# Mutations in a minibinder against a DUF7673 domain-containing protein

The target is a DUF7673 domain-containing protein from Pseudomonadota.

Target sequence: MTVLDIDPPLAALNRLIAIAQSDTGQARRVADFLLAWWNADDCGRFDFRDLWMVDRTIADDILSVLSLIALRQSYPDAYGLGEAFERLVKDWRPQLGAPSAPHHA

Starting binder sequence: MNAEKFSNSELSKQMVKAQDKKDAQAQMILAAELLRRMLANPEKREKYDEAFDLYEQAAMLKGAERKAALEKMRKVLEEAEAN

Predicted structure:
């Protein structure tokens, strides 16, 4: 099994992380979505109207990741993505400084 | 990596190895296979959920607590496949 063969919600998650790390005009909105899952209390909430402001394929990937979030009470660390999300915090929420290891209740 | 061919015991071993190495891509591929097995075996859902929880906890633990969580994960996954 390669990365291309992984479960569709995890493949969608991988694509969204790449977009959030890019310079595209949609990167901030995707990062807002991801960080709301990771730590809404510190990183903010996701405004559902931003689904109107992203490409259809990105909106579909967000919906796919929402299905994963709804399926299990898990954070990205369960999928080996804790360091990637810490990078997103540094990129998009630099005002938080160097956040401590806990990123959820 | 061909994670579909691993037994639950070998899948657990590879997940531990990937976490020790901080190999994010390997962890994601292995977690994706674990998720597929959970969805394919709804009668064993609670055991697979427990394994995922232990793996997540282990990422935030060190020393004896981490080792204990990972040993329990291996045992739970072996039990899920035994019956």
């Amino acid at each position: 099994m390669t990365v291309l063969d992984i479960d569709p919600p995890l493949a969608a998650l991988n694509r969204l992380i790449a977009i959030a790390q890019s310079d595209t005009g949609q990167a901030r909105r995707v990062a807002d979505f991801l960080l709301a899952w990771w730590n809404a209390d510190d990183c903010g909430r996701f405004d559902f109207r931003d689904l109107w402001m992203v490409d259809r394929t990105i909106a579909d990937d967000i919906l796919s990741v929402l299905s994963l979030i709804a399926l299990r009470q898990s954070y990205p660390d369960a999928y080996g993505l804790g360091e990637a999300f810490e990078r997103l915090v540094k990129d998009w929420r630099p005002q938080l400084g160097a956040p401590s290891a806990p990123h959820h209740a | 990596m061909n994670a579909e061919k691993f037994s639950n015991s070998e899948l657990s071993k590879q997940m531990v190895k990937a976490q020790d190495k901080k190999d994010a891509q390997a962890q994601m591929i292995l977690a994706a296979e674990l998720l597929r097995r959970m969805l394919a075996n709804p009668e064993k859902r609670e055991k697979y959920d427990e394994a995922f929880d232990l793996y997540e906890q282990a990422a935030m633990l060190k020393g004896a607590e981490r080792k204990a969580a990972l040993e329990k994960m291996r045992k739970v996954l072996e039990e899920a496949e035994a019956n």

All structures and binding outcomes described here are computed predictions, not measurements.

Step 1. The binder mutations I29T and D53N replace Ile29, which rests against target Val3, and Asp53, which forms a salt bridge with target Arg72. The variant ranks worse than the starting design, which remains the incumbent. No reliable binding mode emerges. Losing the charge that pairs with Arg72 may contribute, although the two mutations cannot be separated.

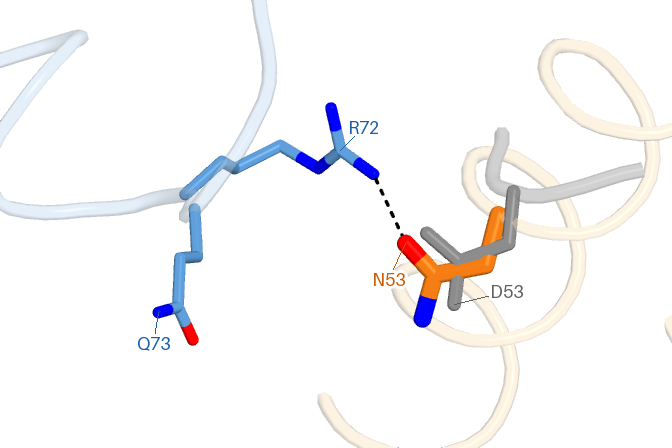
D53N beside target Arg72 and Gln73, with the old side chain gray, the new one orange and target residues blue. Dashes in these pictures mark polar contacts in a single prediction; the text follows the consensus of the predictions, so the two can differ.

Step 2. L35F and Y55R alter marginal contacts: Leu35 grazes target Asp7, Leu10, Leu68 and Leu71, and Tyr55 grazes target Ala78. Predicted binding is weaker, and the pair is discarded. The binder's placement is uncertain, but a rigid ring may fit poorly among the target's leucines.

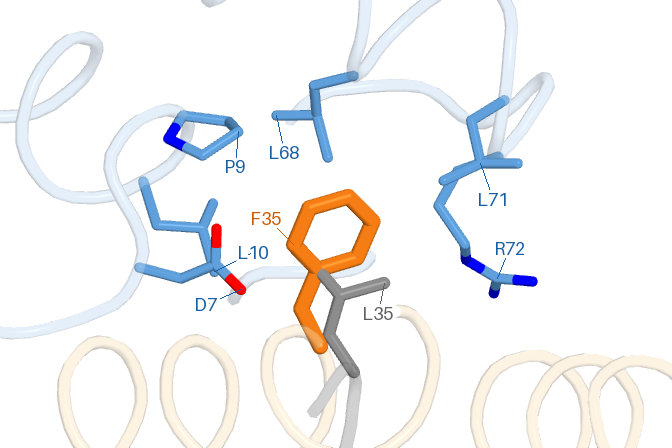
L35F among target Asp7, Leu10, Leu68 and Leu71.

Step 3. A24E changes an alanine lightly touching target Tyr79 and Gly80, while F52L removes a ring lying against target Arg72 and Tyr79. The modelled interface deteriorates, leaving the incumbent in place. New contacts cannot be assigned. Leucine plausibly offers these side chains less surface than a flat aromatic ring does.

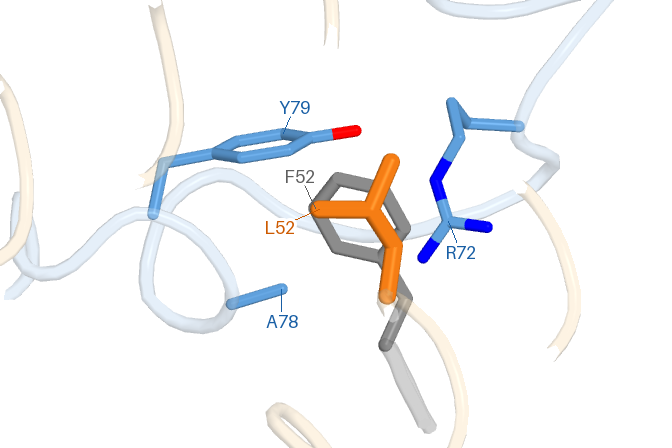
F52L with target Arg72, Ala78 and Tyr79.

Step 4. M28V and E56N shorten Met28, which contacts target Asn14, and Glu56, which contacts target Ala78. This design ranks worse and is dropped. Its bound geometry is unresolved, so loss of reach at either position is only a possible explanation.

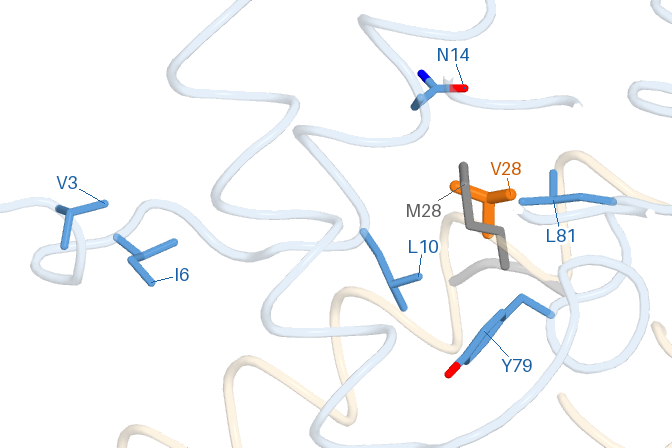
M28V near target Leu10, Asn14, Tyr79 and Leu81.

Step 5. A24E and A31R put long, charged side chains in place of Ala24, at the edge of target Tyr79 and Gly80, and Ala31, seated against that tyrosine. Predicted binding weakens, and neither is kept. No dependable complex results, perhaps because the binder's second helix needs small residues to approach this surface.

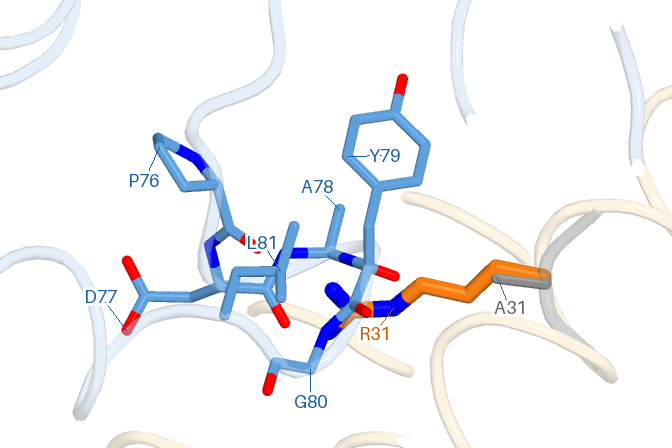
A31R overlaid on the incumbent's pose, near target Ala78, Tyr79 and Gly80.

Step 6. A24L and L35M revisit Ala24, near target Tyr79 and Gly80, and Leu35, which brushes target Asp7 and the nearby leucines. The result ranks worse than the incumbent and is set aside. It has no well-defined pose. Since glutamate and leucine both accompany losses at position 24, size may matter there more than charge.

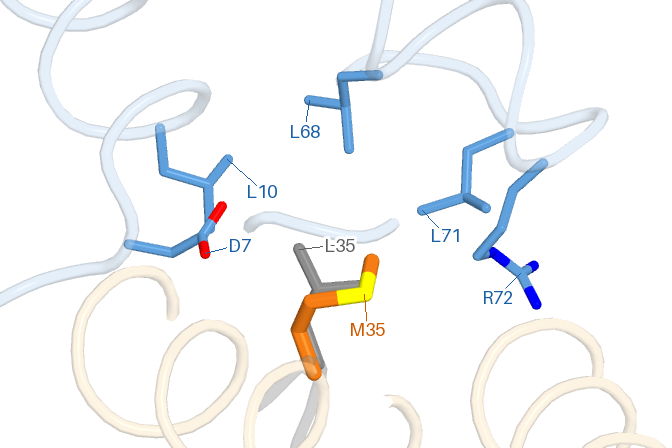
L35M overlaid on the incumbent's pose, near target Leu10, Leu68 and Leu71.

Step 7. K22L replaces a lysine salt-bridged to target Glu83, and I29H replaces the isoleucine against target Val3. The modelled interface deteriorates, so the incumbent stands. The variant cannot be placed reliably. Either the lost charge pair or a more polar neighbour for the valine could be responsible.

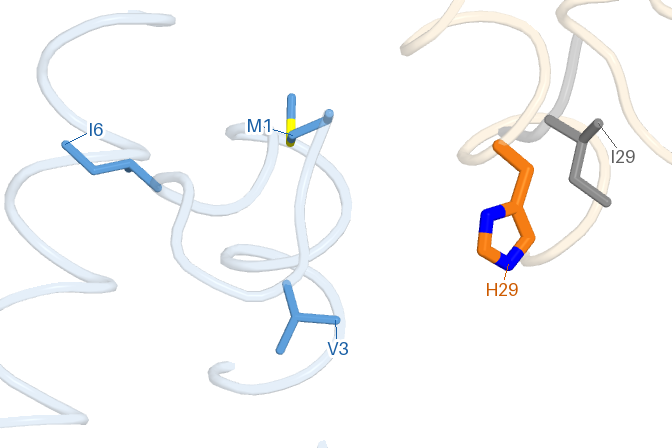
I29H with target Met1, Val3 and Ile6.

Step 8. A24Y enlarges the alanine beside target Tyr79 and Gly80, and E56R reverses the charge of the glutamate against target Ala78. Binding is predicted to be weaker, and both are rejected. The contacts are uncertain, though crowding at position 24 or loss of a useful acid is conceivable.

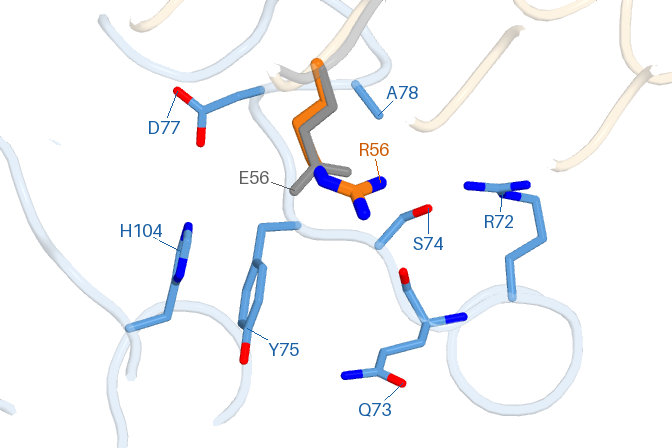
E56R overlaid on the incumbent's pose, near target Arg72, Ser74, Tyr75 and Ala78.

Step 9. Y55I and M60R replace Tyr55, which skims target Ala78, and Met60, which lies against target Asp77. The variant ranks better and becomes the incumbent. Arg60 forms a salt bridge with Asp77 and contacts target Pro102, while Ile55 settles against Ala78. Elsewhere, binder Leu35 now packs against target Leu71. Giving the aspartate a positive partner is a likely benefit, although neither mutation is tested alone.

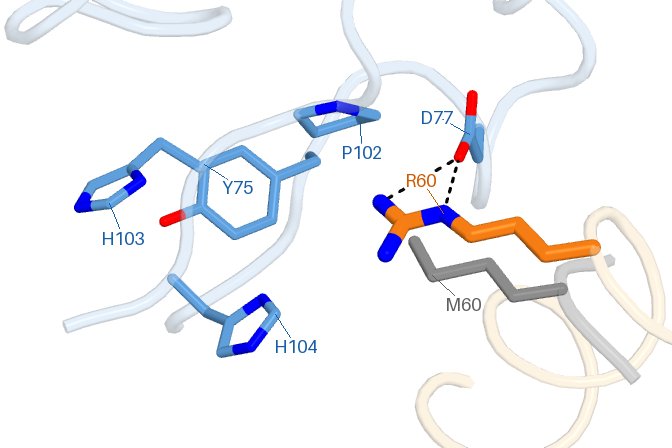
M60R with target Tyr75, Asp77 and Pro102.

Step 10. L39I reshapes the leucine against target Leu71, and D53E lengthens the aspartate paired with target Arg72. Predicted binding is weaker, so the step 9 design stays. Ile39 still meets Leu71, but Glu53 hardly engages Arg72, and binder Leu35 loses its packing against Leu71. The salt bridge appears to depend on side-chain length as well as charge.

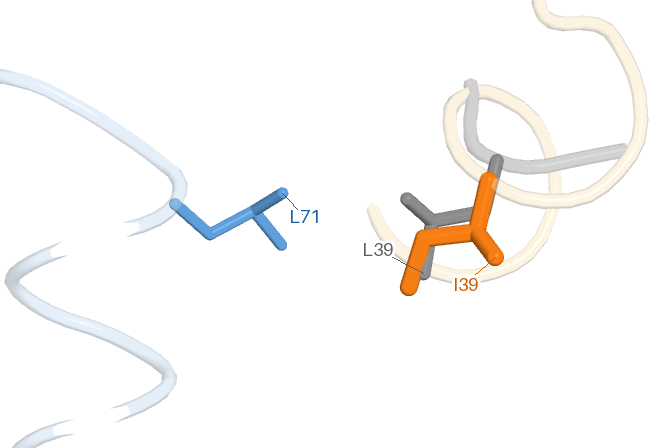
L39I beside target Leu71.

Step 11. D53E is paired with E56K. Asp53 bridges to target Arg72, while Glu56 in the incumbent contacts target Tyr75 and Ala78 and hydrogen-bonds to the Tyr75 backbone. The design ranks far worse and is discarded. No trustworthy pose is found. Lysine cannot accept a hydrogen bond as glutamate does, which may compound a poorer fit at position 53.

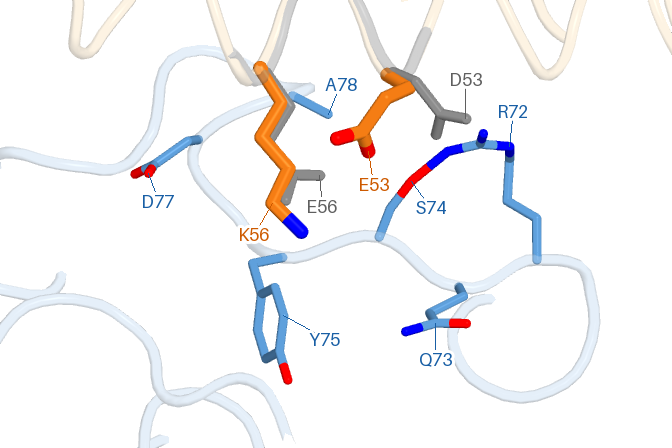
E56K and D53E overlaid on the incumbent's pose, near target Arg72, Tyr75 and Ala78.

Step 12. E4F changes a loop glutamate with no persistent target contact, and R60S removes the arginine that pairs with target Asp77 and touches target Pro102. The modelled interface deteriorates sharply, and the incumbent is retained. The new geometry is undetermined, but serine can neither pair charges nor reach as far, a reading consistent with step 9.

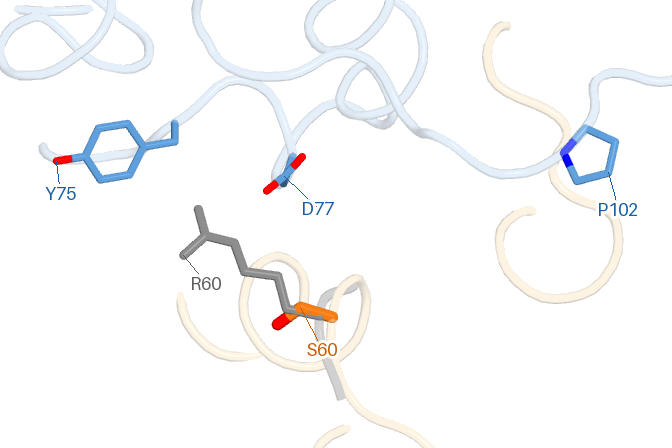
R60S with target Tyr75, Asp77 and Pro102.

Step 13. M28Y and L39N replace Met28, now against target Leu81, and Leu39, against target Leu71. Predicted binding is much weaker, and neither carries forward. The binder has no clear placement. A small polar amide is probably a poor partner for leucine, and tyrosine may not fit where flexible methionine does.

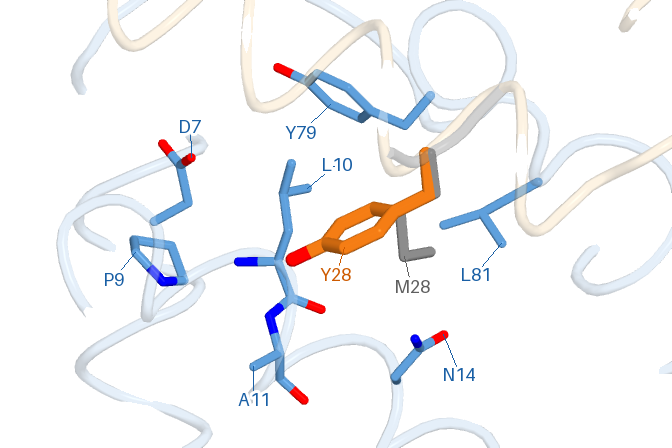
M28Y overlaid on the incumbent's pose, near target Leu10, Tyr79 and Leu81.

Step 14. L39F enlarges the leucine against target Leu71, and I55A trims the isoleucine against target Ala78. The modelled interface improves, making this the incumbent. Phe39 spans target Leu4 and Leu71, while Ala55 makes no lasting contact. Binder Leu35 gains packing against target Ile6 and Arg72, as does binder Phe52 against Ala78. Target Leu71 loses its contact with binder Met38 and its backbone hydrogen bond with binder Arg45. Broader hydrophobic coverage seems to outweigh these losses.

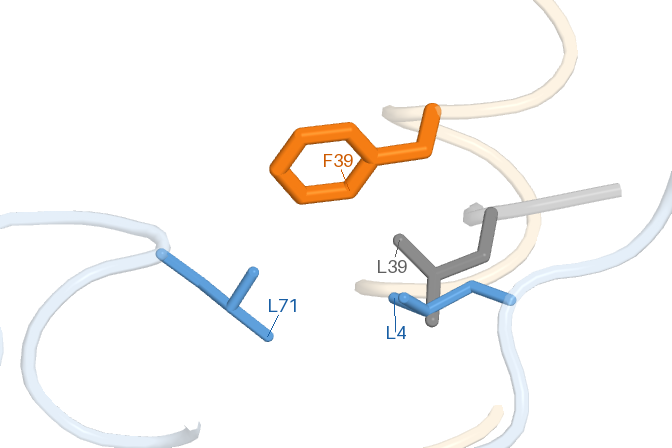
L39F with target Leu4 and Leu71.

Step 15. Q27M replaces the glutamine against target Gly80, and D49Q replaces an aspartate that holds target Arg72 through a salt bridge and a backbone hydrogen bond. The pair ranks far worse and is dropped. Its contacts cannot be read reliably, though neutralizing a partner of Arg72 is a plausible cause.

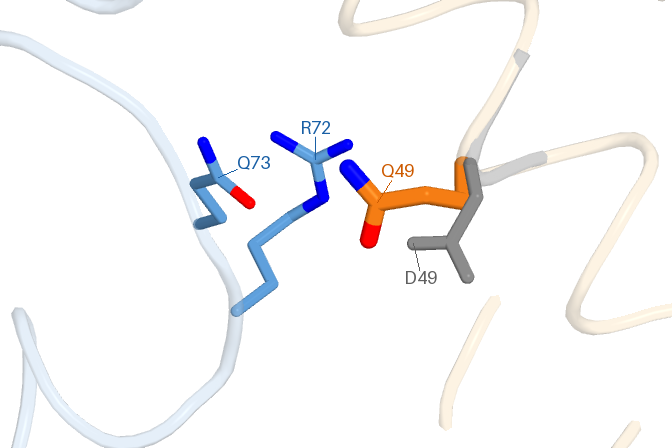
D49Q overlaid on the incumbent's pose, beside target Arg72 and Gln73.

Step 16. E56Q and R66D change Glu56, which contacts target Ser74, Tyr75 and Ala78 and hydrogen-bonds to the Tyr75 backbone, and Arg66, which has no stable target contact. Predicted binding is far weaker, leaving the incumbent unchanged. No convincing complex forms. Glutamine nearly preserves glutamate's shape, suggesting that the charge matters, but an indirect effect of R66D remains possible.

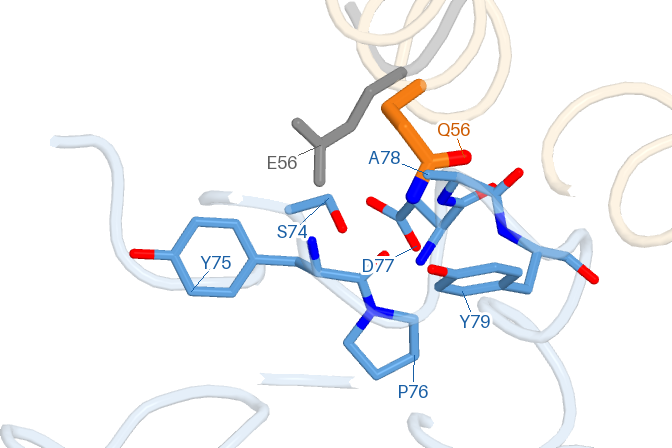
E56Q overlaid on the incumbent's pose, near target Ser74, Tyr75 and Ala78.

Step 17. F39Y adds a hydroxyl to the ring against target Leu4 and Leu71, and A59L extends an alanine that just reaches target Asp77. Predicted binding is much stronger, and the variant becomes the incumbent. Tyr39 keeps both leucine contacts and hydrogen-bonds to the Leu71 backbone, while Leu59 rests against Asp77. Binder Ala24 and Met28 gain packing against target Gly80 and Tyr79, respectively, and binder Glu56 gains a salt bridge with target Arg72. Together, the mutations may seat both contacting helices more closely.

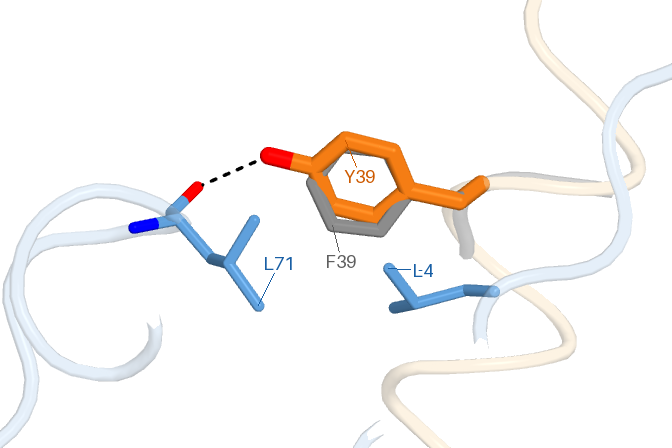
F39Y with target Leu4 and Leu71.

Step 18. M28T replaces the methionine against target Leu10, Tyr79 and Leu81, and E56R replaces a glutamate that pairs with target Arg72, hydrogen-bonds to target Ser74 and the Tyr75 backbone, and lies near target Asp77 and Ala78. The design ranks far worse and is not adopted. Its pose is uncertain. Lost packing and repulsion from Arg72 probably outweigh any relief of the like-charge contact with Asp77.

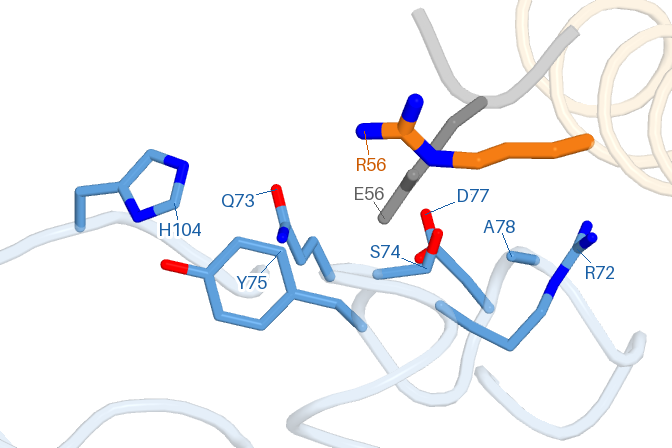
E56R with target Arg72, Ser74, Tyr75 and Asp77.

The best design is that of step 17, which ranks far better than the start and has a confidently predicted interface. Its net mutations are L39Y, Y55A, A59L and M60R.

Final binder sequence: MNAEKFSNSELSKQMVKAQDKKDAQAQMILAAELLRRMYANPEKREKYDEAFDLAEQALRLKGAERKAALEKMRKVLEEAEAN

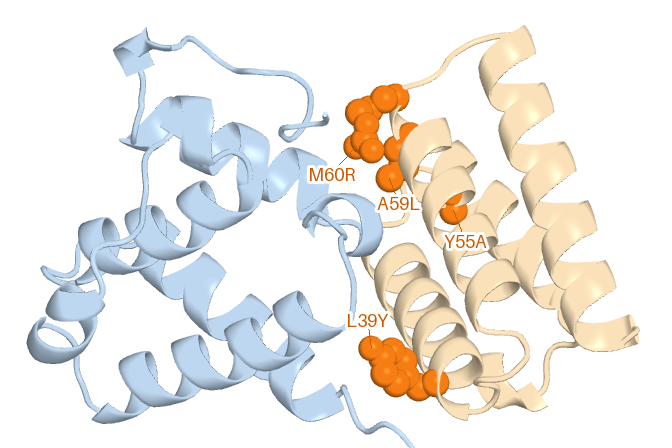
The final complex, with the target pale blue, the binder pale orange and side chains that differ from the start as orange spheres.

The predictions favor a binder with one largely hydrophobic contact helix and one largely charged one, though paired mutations leave each position's preference an inference. On the second helix, they favor an aromatic residue at position 39, preferably tyrosine, to cover target Leu4 and Leu71 and bond to the latter's backbone. Binder Leu35 and Met28 extend the hydrophobic contact, while alanines at 24 and 31 suit the close approach to target Gly80 and Tyr79.

On the third helix, they favor surrounding target Arg72 with the acids Asp49, Asp53 and Glu56 and the ring of Phe52, and meeting target Asp77 with binder Arg60 and Leu59. Position 55 can be small. The changes to avoid are neutralizing any of those acids, reversing the charge at 56, lengthening Asp53, removing Arg60, enlarging positions 24 or 31, replacing Met28 with a short branched or aromatic residue, and putting a small polar side chain at 39.